The target is a MarR family transcriptional regulator from Rhodococcus: MTDSEAAHVWREMRALMLEKHDTRRAVAEATGMSFLRAKLLTKLLAADRTVTELADILASDAPYVSLNIRELEKRELVIRTEDPDDRRRRIIGLTDAGRRLAEKARAIADAPPPDFTTVSAHDLAQLRRILQLP

The starting binder is a nanobody (VHH): QVQLQESGGGLVQPGGSLRLSCAASGFTESIKDMYWVRQAPGEGREWVSVISVKSGSTYYADSVKGRFTIARDNVKNTLYLLMDSLKSDDTAVYYCAASTDEDVLDIENLHWGQGTQVTVSS

This is the structural model for those sequences.
């Protein structure tokens, strides 16, 4: 009984995020790039990162990330710097243009569905507690 | 050290097909990714395709997507590029390259083969 209700809630949460309020298309349209490339930019807002770290964060293959980073570099949205521990390795960071585009992408991705704006502060606090959100 | 040797280049007519091979030897267990990269006369190097050794996933440049197929024989440590529907602007020296460190982004720091010439001419 409880497992069946949990599965239902989980399924409806996935539908909310992936079907009813899927921001991925809006991000791609607003940034003029694939969602993967836009997501790479947004992950660099918090820190400069290696390809391996980006691949882990995105659950993607390192060579695919590497090739997309090269395309972002051609557009002057990212820069590469040497890893102080190994000159051949690169640490990826944002340019000023890349940061502006990443912030645009994040703002779209973080916009909650309209129904969230009517949820009380009490209920939002409960949701954070139940789902163990930071 | 990883050593790479390409073969299978040649002259082909537009619309034709060609299969390139790249034999890997040396410390092949350290290979993380394998690439085909090409360089046309008077131009810089252009990546063509890559395969992740770990996942087996394949990726292609937009200019060759749908026409080229990359594959790897893990037992023989041989990389292949099957090229179909060739066009004159596919004319280039094709290089096999391998990465042993996924965080090395500059392609000139990969392990490189000697290259094989592909010429598409009507």
């Amino acid at each position: 009984m409880t497992d069946s209700e949990a599965a239902h809630v989980w399924r409806e949460m996935r539908a909310l995020m992936l079907e009813k309020h899927d921001t991925r298309r809006a991000v791609a349209e607003a940034t003029g790039m694939s969602f993967l490339r836009a997501k790479l930019l947004t992950k660099l807002l918090a820190a400069d990162r290696t390809v391996t770290e980006l691949a882990d964060i995105l659950a993607s293959d390192a060579p695919y990330v590497s090739l997309n980073i090269r395309e972002l570099e051609k557009r002057e949205l990212v820069i590469r710097t040497e890893d102080p521990d190994d000159r051949r390795r690169r640490i990826i960071g944002l340019t000023d243009a890349g940061r502006r585009l990443a912030e645009k992408a994040r703002a779209i991705a973080d916009a909650p569905p309209p129904d969230f704006t009517t949820v009380s502060a009490h209920d939002l606090a409960q949701l954070r507690r139940i789902l163990q959100l930071p | 050290q990883v050593q790479l040797q390409e073969s299978g280049g040649g002259l082909v007519q537009p619309g034709g097909s060609l299969r390139l091979s790249c034999a890997a030897s040396g410390f092949t267990e350290s290979i993380k990714d394998m690439y085909w990269v090409r360089q046309a006369p008077g131009e810089g190097r252009e990546w063509v395709s890559v395969i992740s050794v770990k996942s087996g996933s394949t990726y292609y440049a937009d200019s060759v997507k749908g026409r080229f197929t990359i594959a790897r024989d893990n037992v023989k440590n041989t990389l292949y590029l099957l090229m179909d529907s060739l066009k004159s602007d596919d004319t280039a020296v094709y290089y096999c390259a391998a990465s042993t460190d996924e965080d090395v982004l500059d392609i000139e720091n990969l392990h490189w083969g000697q290259g094989t010439q592909v010429t598409v001419s009507s």

The site has two parts. The binder's CDR2, with help from CDR1 and the framework, covers a helical patch formed by target Pro63, Tyr64 and Leu67, next to Asp61. CDR3 reaches target Val51 and Thr52 and a basic cluster of Arg70, Arg80, Arg88, Arg89 and Arg90.

Numbering is sequential along each chain, not an antibody scheme. Each candidate is compared with its parent, the best design so far. All structures and binding outcomes here are computed predictions, not measurements.

## Candidate 1

D106A and N109F, both in CDR3, are expected to reduce affinity greatly. In the parent, binder Asp106 forms salt bridges with target Arg80 and Arg90, while Asn109 only grazes target Arg88. The variant cannot be placed reliably, but removing a negative charge from this basic patch is a plausible cause.

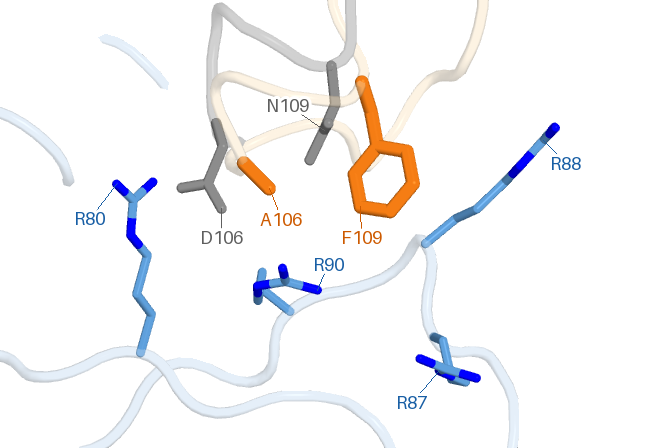
D106A and N109F near target Arg80, Arg88 and Arg90, with old side chains gray, new ones orange and target residues blue. Each close-up shows one of several predicted models, with close polar atoms joined by dashes; the text follows the consensus of the predictions, so the two can differ.

## Candidate 2

The CDR3 edits V104T, L105D and L110Y are expected to reduce affinity. Binder Leu105 lies against target Val51, Ser66, Arg80, Arg90 and Ile92. Aspartate trades some of that packing for a hydrogen bond to Ser66 and a salt bridge to Arg80. Binder Thr104 loses valine's contact with target Arg88, Tyr110 merely brushes target Arg70, and Asp101 gives up its bridge to target Arg89. The losses may outweigh the new polar contacts.

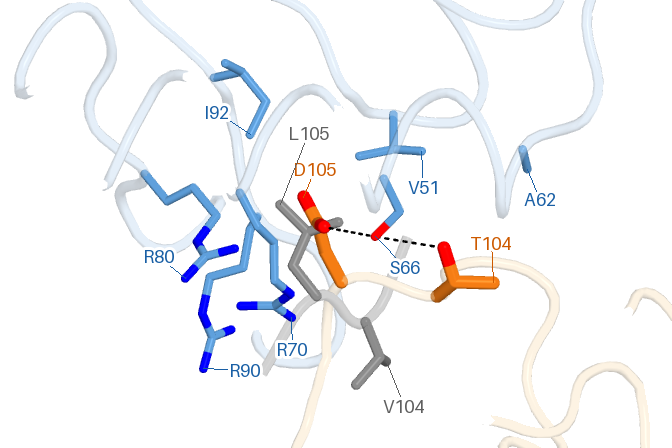
L105D and V104T with target Val51, Ser66, Arg80, Arg90 and Ile92.

## Candidate 3

Combining L105D, D106A and N109F is expected to enhance affinity, and this design becomes the parent. Binder Asp105 forms salt bridges with target Arg70 and Arg80, and both it and Ala106 make backbone hydrogen bonds with target Arg88. Binder Phe109 rests against target Arg87 and Arg88.

Only L105D separates this from candidate 1, so it rescues the other two edits, probably by restoring a carboxylate among the arginines. Candidate 2 shows that it does not guarantee a gain in other combinations.

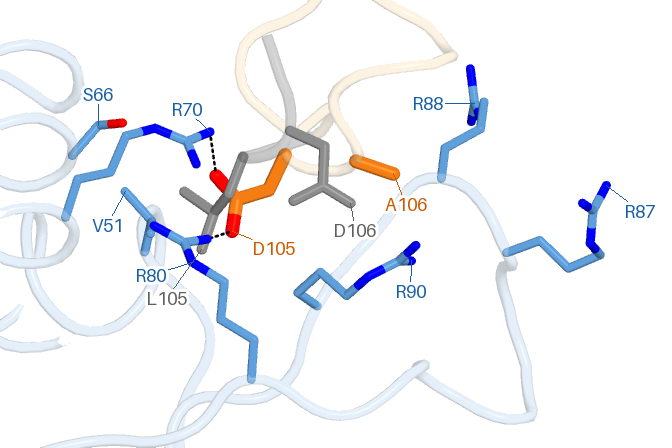
L105D and D106A with target Arg70, Arg80, Arg88 and Arg90.

## Candidate 4

With D33F in CDR1 and A106W in CDR3, affinity is expected to fall sharply. Binder Phe33 stays on target Pro63 and also reaches Asp61. Binder Trp106 leans on target Arg80 and Arg90, while neighboring Asp105 loses its salt bridge and hydrogen bond to target Arg70. The added bulk may disturb more than it contributes.

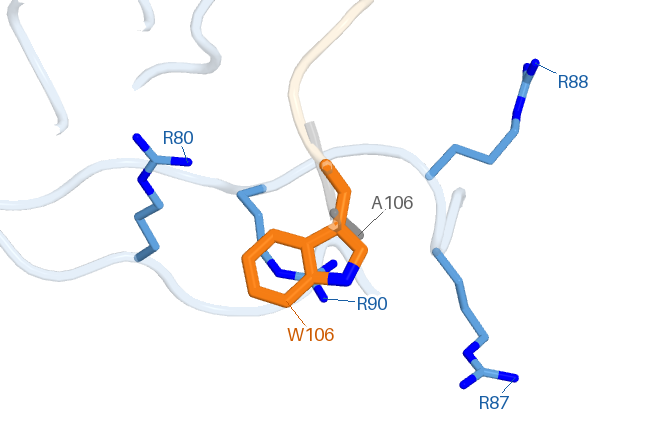
A106W with target Arg80, Arg87, Arg88 and Arg90.

## Candidate 5

D33W in CDR1 plus Y59M in CDR2 is expected to reduce affinity severely, and no dependable complex emerges. The parent's Tyr59 hydrogen-bonds to target Asp61 and lies against Tyr64, and methionine has neither its hydroxyl nor its ring. Binder Trp33 could also crowd target Pro63.

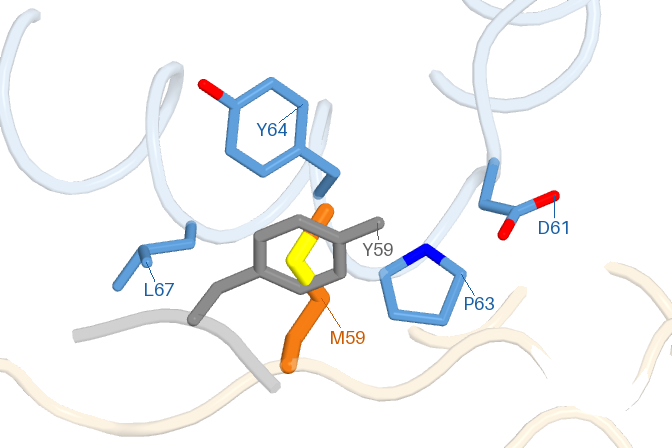
Y59M with target Asp61, Pro63, Tyr64 and Leu67.

## Candidate 6

For Y35S in CDR1 and E102S in CDR3, the expectation is a large reduction in affinity. The parent's Tyr35 and Glu102 make only glancing contact with target Ser66 and Thr52, respectively, and the variant's placement is uncertain. The contacts do not explain so large a loss.

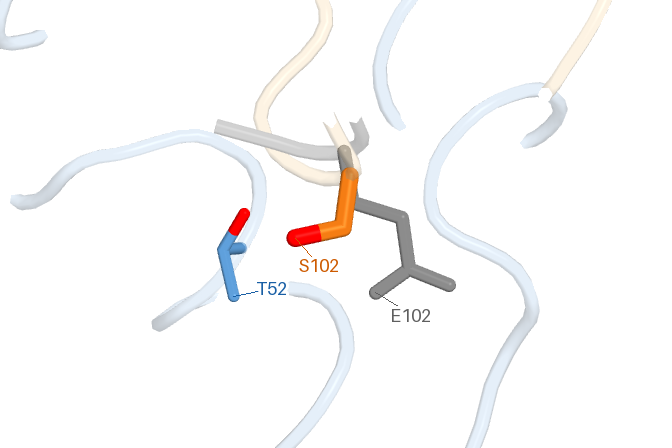
E102S beside target Thr52.

## Candidate 7

V50E in CDR2 and D103E in CDR3 are expected to reduce affinity greatly, with no clear binding mode. Binder Val50 covers target Pro63 and Leu67, a nonpolar surface that probably suits a charge poorly. Binder Asp103 hydrogen-bonds to target Thr52, and an extra methylene could spoil that geometry.

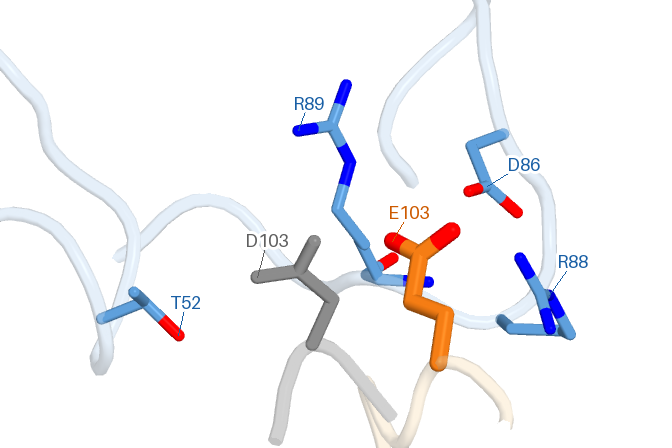
D103E, overlaid on the parent's pose, with target Thr52, Asp86, Arg88 and Arg89.

## Candidate 8

Introducing S52W in CDR2 with D105Y and F109W in CDR3 is expected to reduce affinity steeply. There is no trustworthy complex to inspect. All three side chains grow, so crowding is possible, and binder Tyr105 cannot replace aspartate's salt bridges to target Arg70 and Arg80.

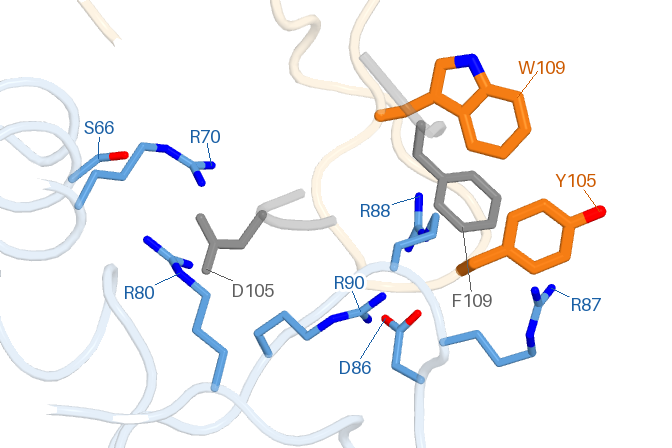
D105Y and F109W, overlaid on the parent's pose, with target Arg70, Arg80, Arg87 and Arg88.

## Candidate 9

S57N in CDR2, with E102P and I107D in CDR3, is expected to enhance affinity, and all three edits carry forward. Each turns a marginal contact into a definite one. Binder Asn57 hydrogen-bonds to target Asp61, Pro102 sits against target Ala62, and Asp107 forms salt bridges with target Arg70 and Arg80.

Binder Asp103 also gains hydrogen bonds to the backbone of target Val51 and Thr52. Proline may help by stiffening the loop, but no single edit can take the credit.

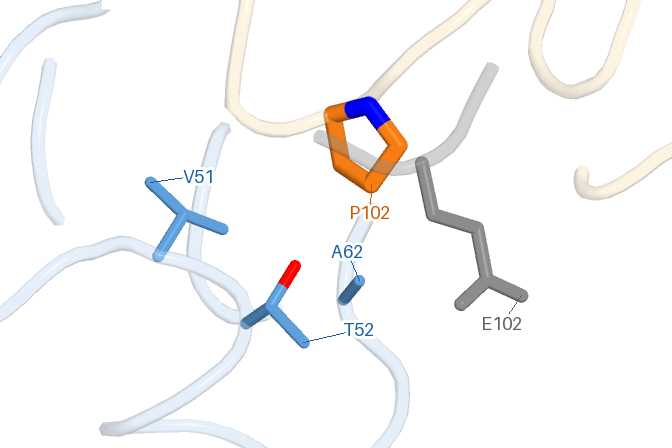
E102P with target Val51, Thr52 and Ala62.

## Candidate 10

P102E, V104T and D105L are expected to leave affinity about the same, so the parent stays. Binder Leu105 exchanges the salt bridge to target Arg80 for broad packing that includes Val51, Ile69 and Ile92. Binder Thr104 hydrogen-bonds to target Ser66, while Glu102 has little contact and Asp103 loses its bonds to the backbone of target Val51 and Thr52.

Gains and losses seem to cancel. Leucine may be acceptable here because binder Asp107 supplies a nearby negative charge.

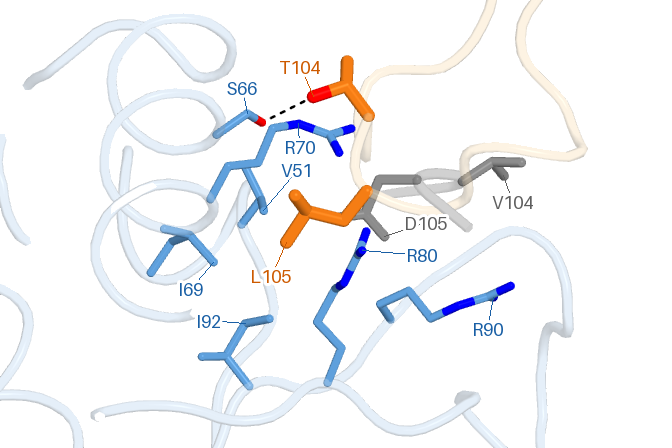
D105L and V104T with target Val51, Ser66, Ile69, Arg70 and Ile92.

## Candidate 11

Pairing V50R with D105W is expected to reduce affinity drastically, and the binder finds no convincing position. As in candidate 7, a long, charged residue replaces the valine over target Pro63 and Leu67. As in candidate 8, an aromatic replaces binder Asp105. Either could be responsible.

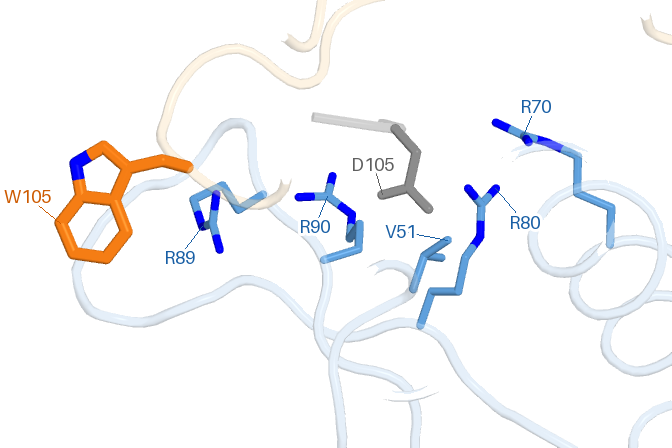
D105W, overlaid on the parent's pose, with target Val51, Arg70, Arg80 and Arg90.

## Candidate 12

Y59W and D105Q are expected to reduce affinity. Binder Trp59 covers target Asp61, Pro63 and Tyr64 but lacks tyrosine's hydrogen bond to Asp61. Binder Gln105 hydrogen-bonds to target Ser66 and Arg80 in place of the Arg80 salt bridge, and framework Asp62 loses its bridge to target Arg37. The new contacts apparently fall short of the old ones.

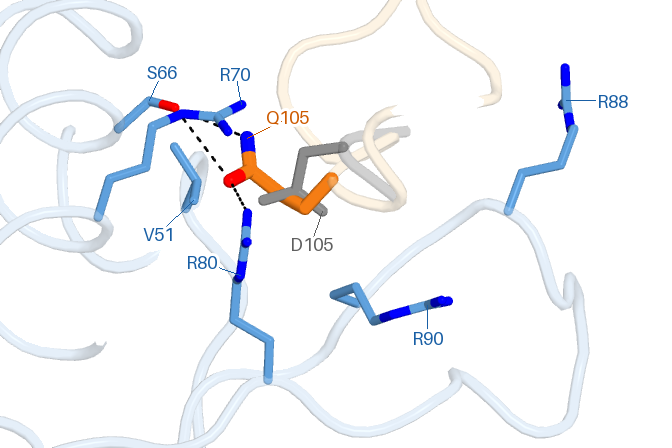
D105Q with target Val51, Ser66, Arg80, Arg88 and Arg90.

## Candidate 13

From D33A, N57R and F109D, little change in affinity is expected, and none is kept. Binder Ala33 still meets target Pro63, Arg57 loses the hydrogen bond to target Asp61, and Asp109 only skims target Arg88, where phenylalanine made firmer contact. Binder Asp107 also loses its bridge to target Arg80. The contacts do not show why these losses cost so little.

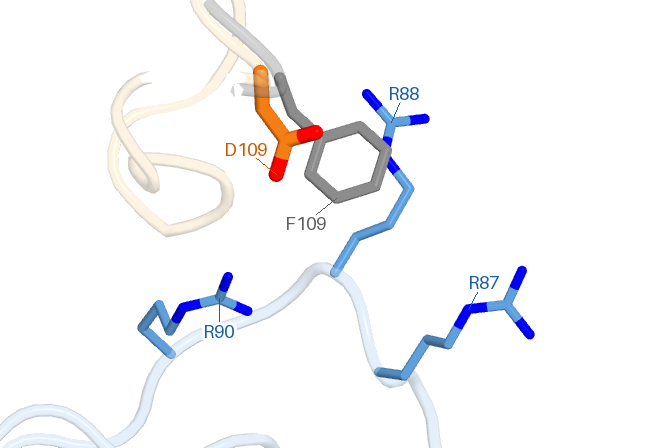
F109D with target Arg87, Arg88 and Arg90.

## Candidate 14

N57H in CDR2 and L110Y in CDR3 are expected to enhance affinity, and both are kept. Locally, little changes: binder His57 preserves the hydrogen bond to target Asp61, and Tyr110, like leucine, hardly reaches target Arg70.

Elsewhere, framework Glu46 gains a salt bridge to target Lys74 but approaches the like-charged Glu71. Binder Asp105 gains a backbone bond with target Arg88 and loses its Arg80 bridge, while binder Pro102 leaves target Ala62. These mixed shifts offer no clear explanation.

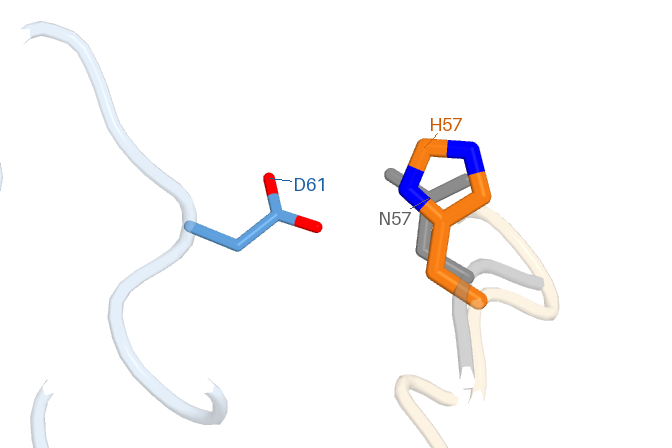
N57H beside target Asp61.

## Candidate 15

The CDR2 edits S52Y and S55D are expected to reduce affinity greatly. Binder Tyr52 adds packing against target Asp61 and Pro63, but binder Asp55 puts a negative charge near that same Asp61, where serine had no stable contact. Binder Tyr35 also loses a hydrogen bond to target Ser66. Repulsion, bulk or both may be at work.

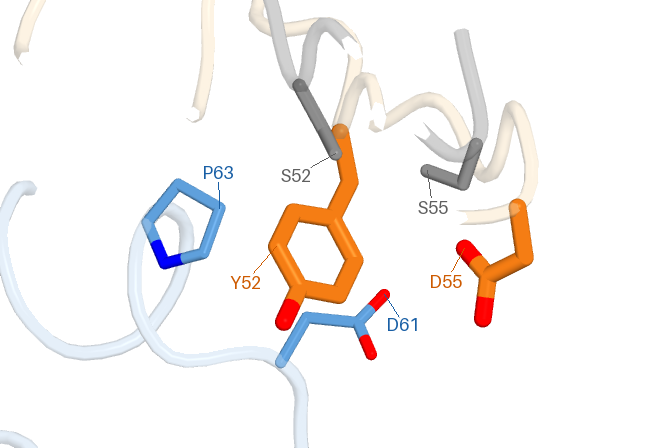
S52Y and S55D with target Asp61 and Pro63.

## What the predictions favor

Candidate 14 is the best design overall, and is expected to enhance affinity greatly over the start. It carries S57H, E102P, L105D, D106A, I107D, N109F and L110Y.

Its sequence is: QVQLQESGGGLVQPGGSLRLSCAASGFTESIKDMYWVRQAPGEGREWVSVISVKSGHTYYADSVKGRFTIARDNVKNTLYLLMDSLKSDDTAVYYCAASTDPDVDADEFYHWGQGTQVTVSS

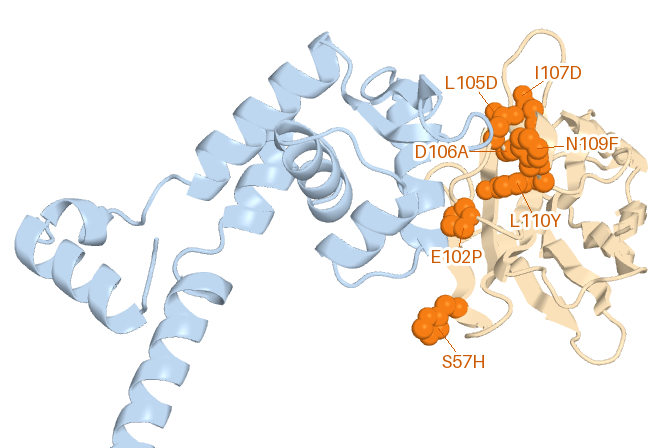
The final complex, with the target pale blue, the binder pale orange and side chains that differ from the start as orange spheres.

At the helical patch, the predictions favor a compact nonpolar residue at binder position 50, over target Pro63 and Leu67. They also favor hydrogen-bond donors facing target Asp61, supplied by binder Tyr59 and the more tolerant position 57.

In CDR3, they favor Asp103 against target Val51 and Thr52, with Val104 and Phe109 along target Arg88, although Phe109 appears replaceable. The target's arginines seem to call for an acid within binder positions 105 to 107, with its best placement depending on the rest of the loop.

The changes to avoid are inferred from combined edits. On the binder, they are a charge at 50, an acid at 55, large aromatics at 33, 52, 105 or 106, replacing Tyr59, shrinking 35 and 102 together to serine, and leaving positions 105 to 107 without a negative charge.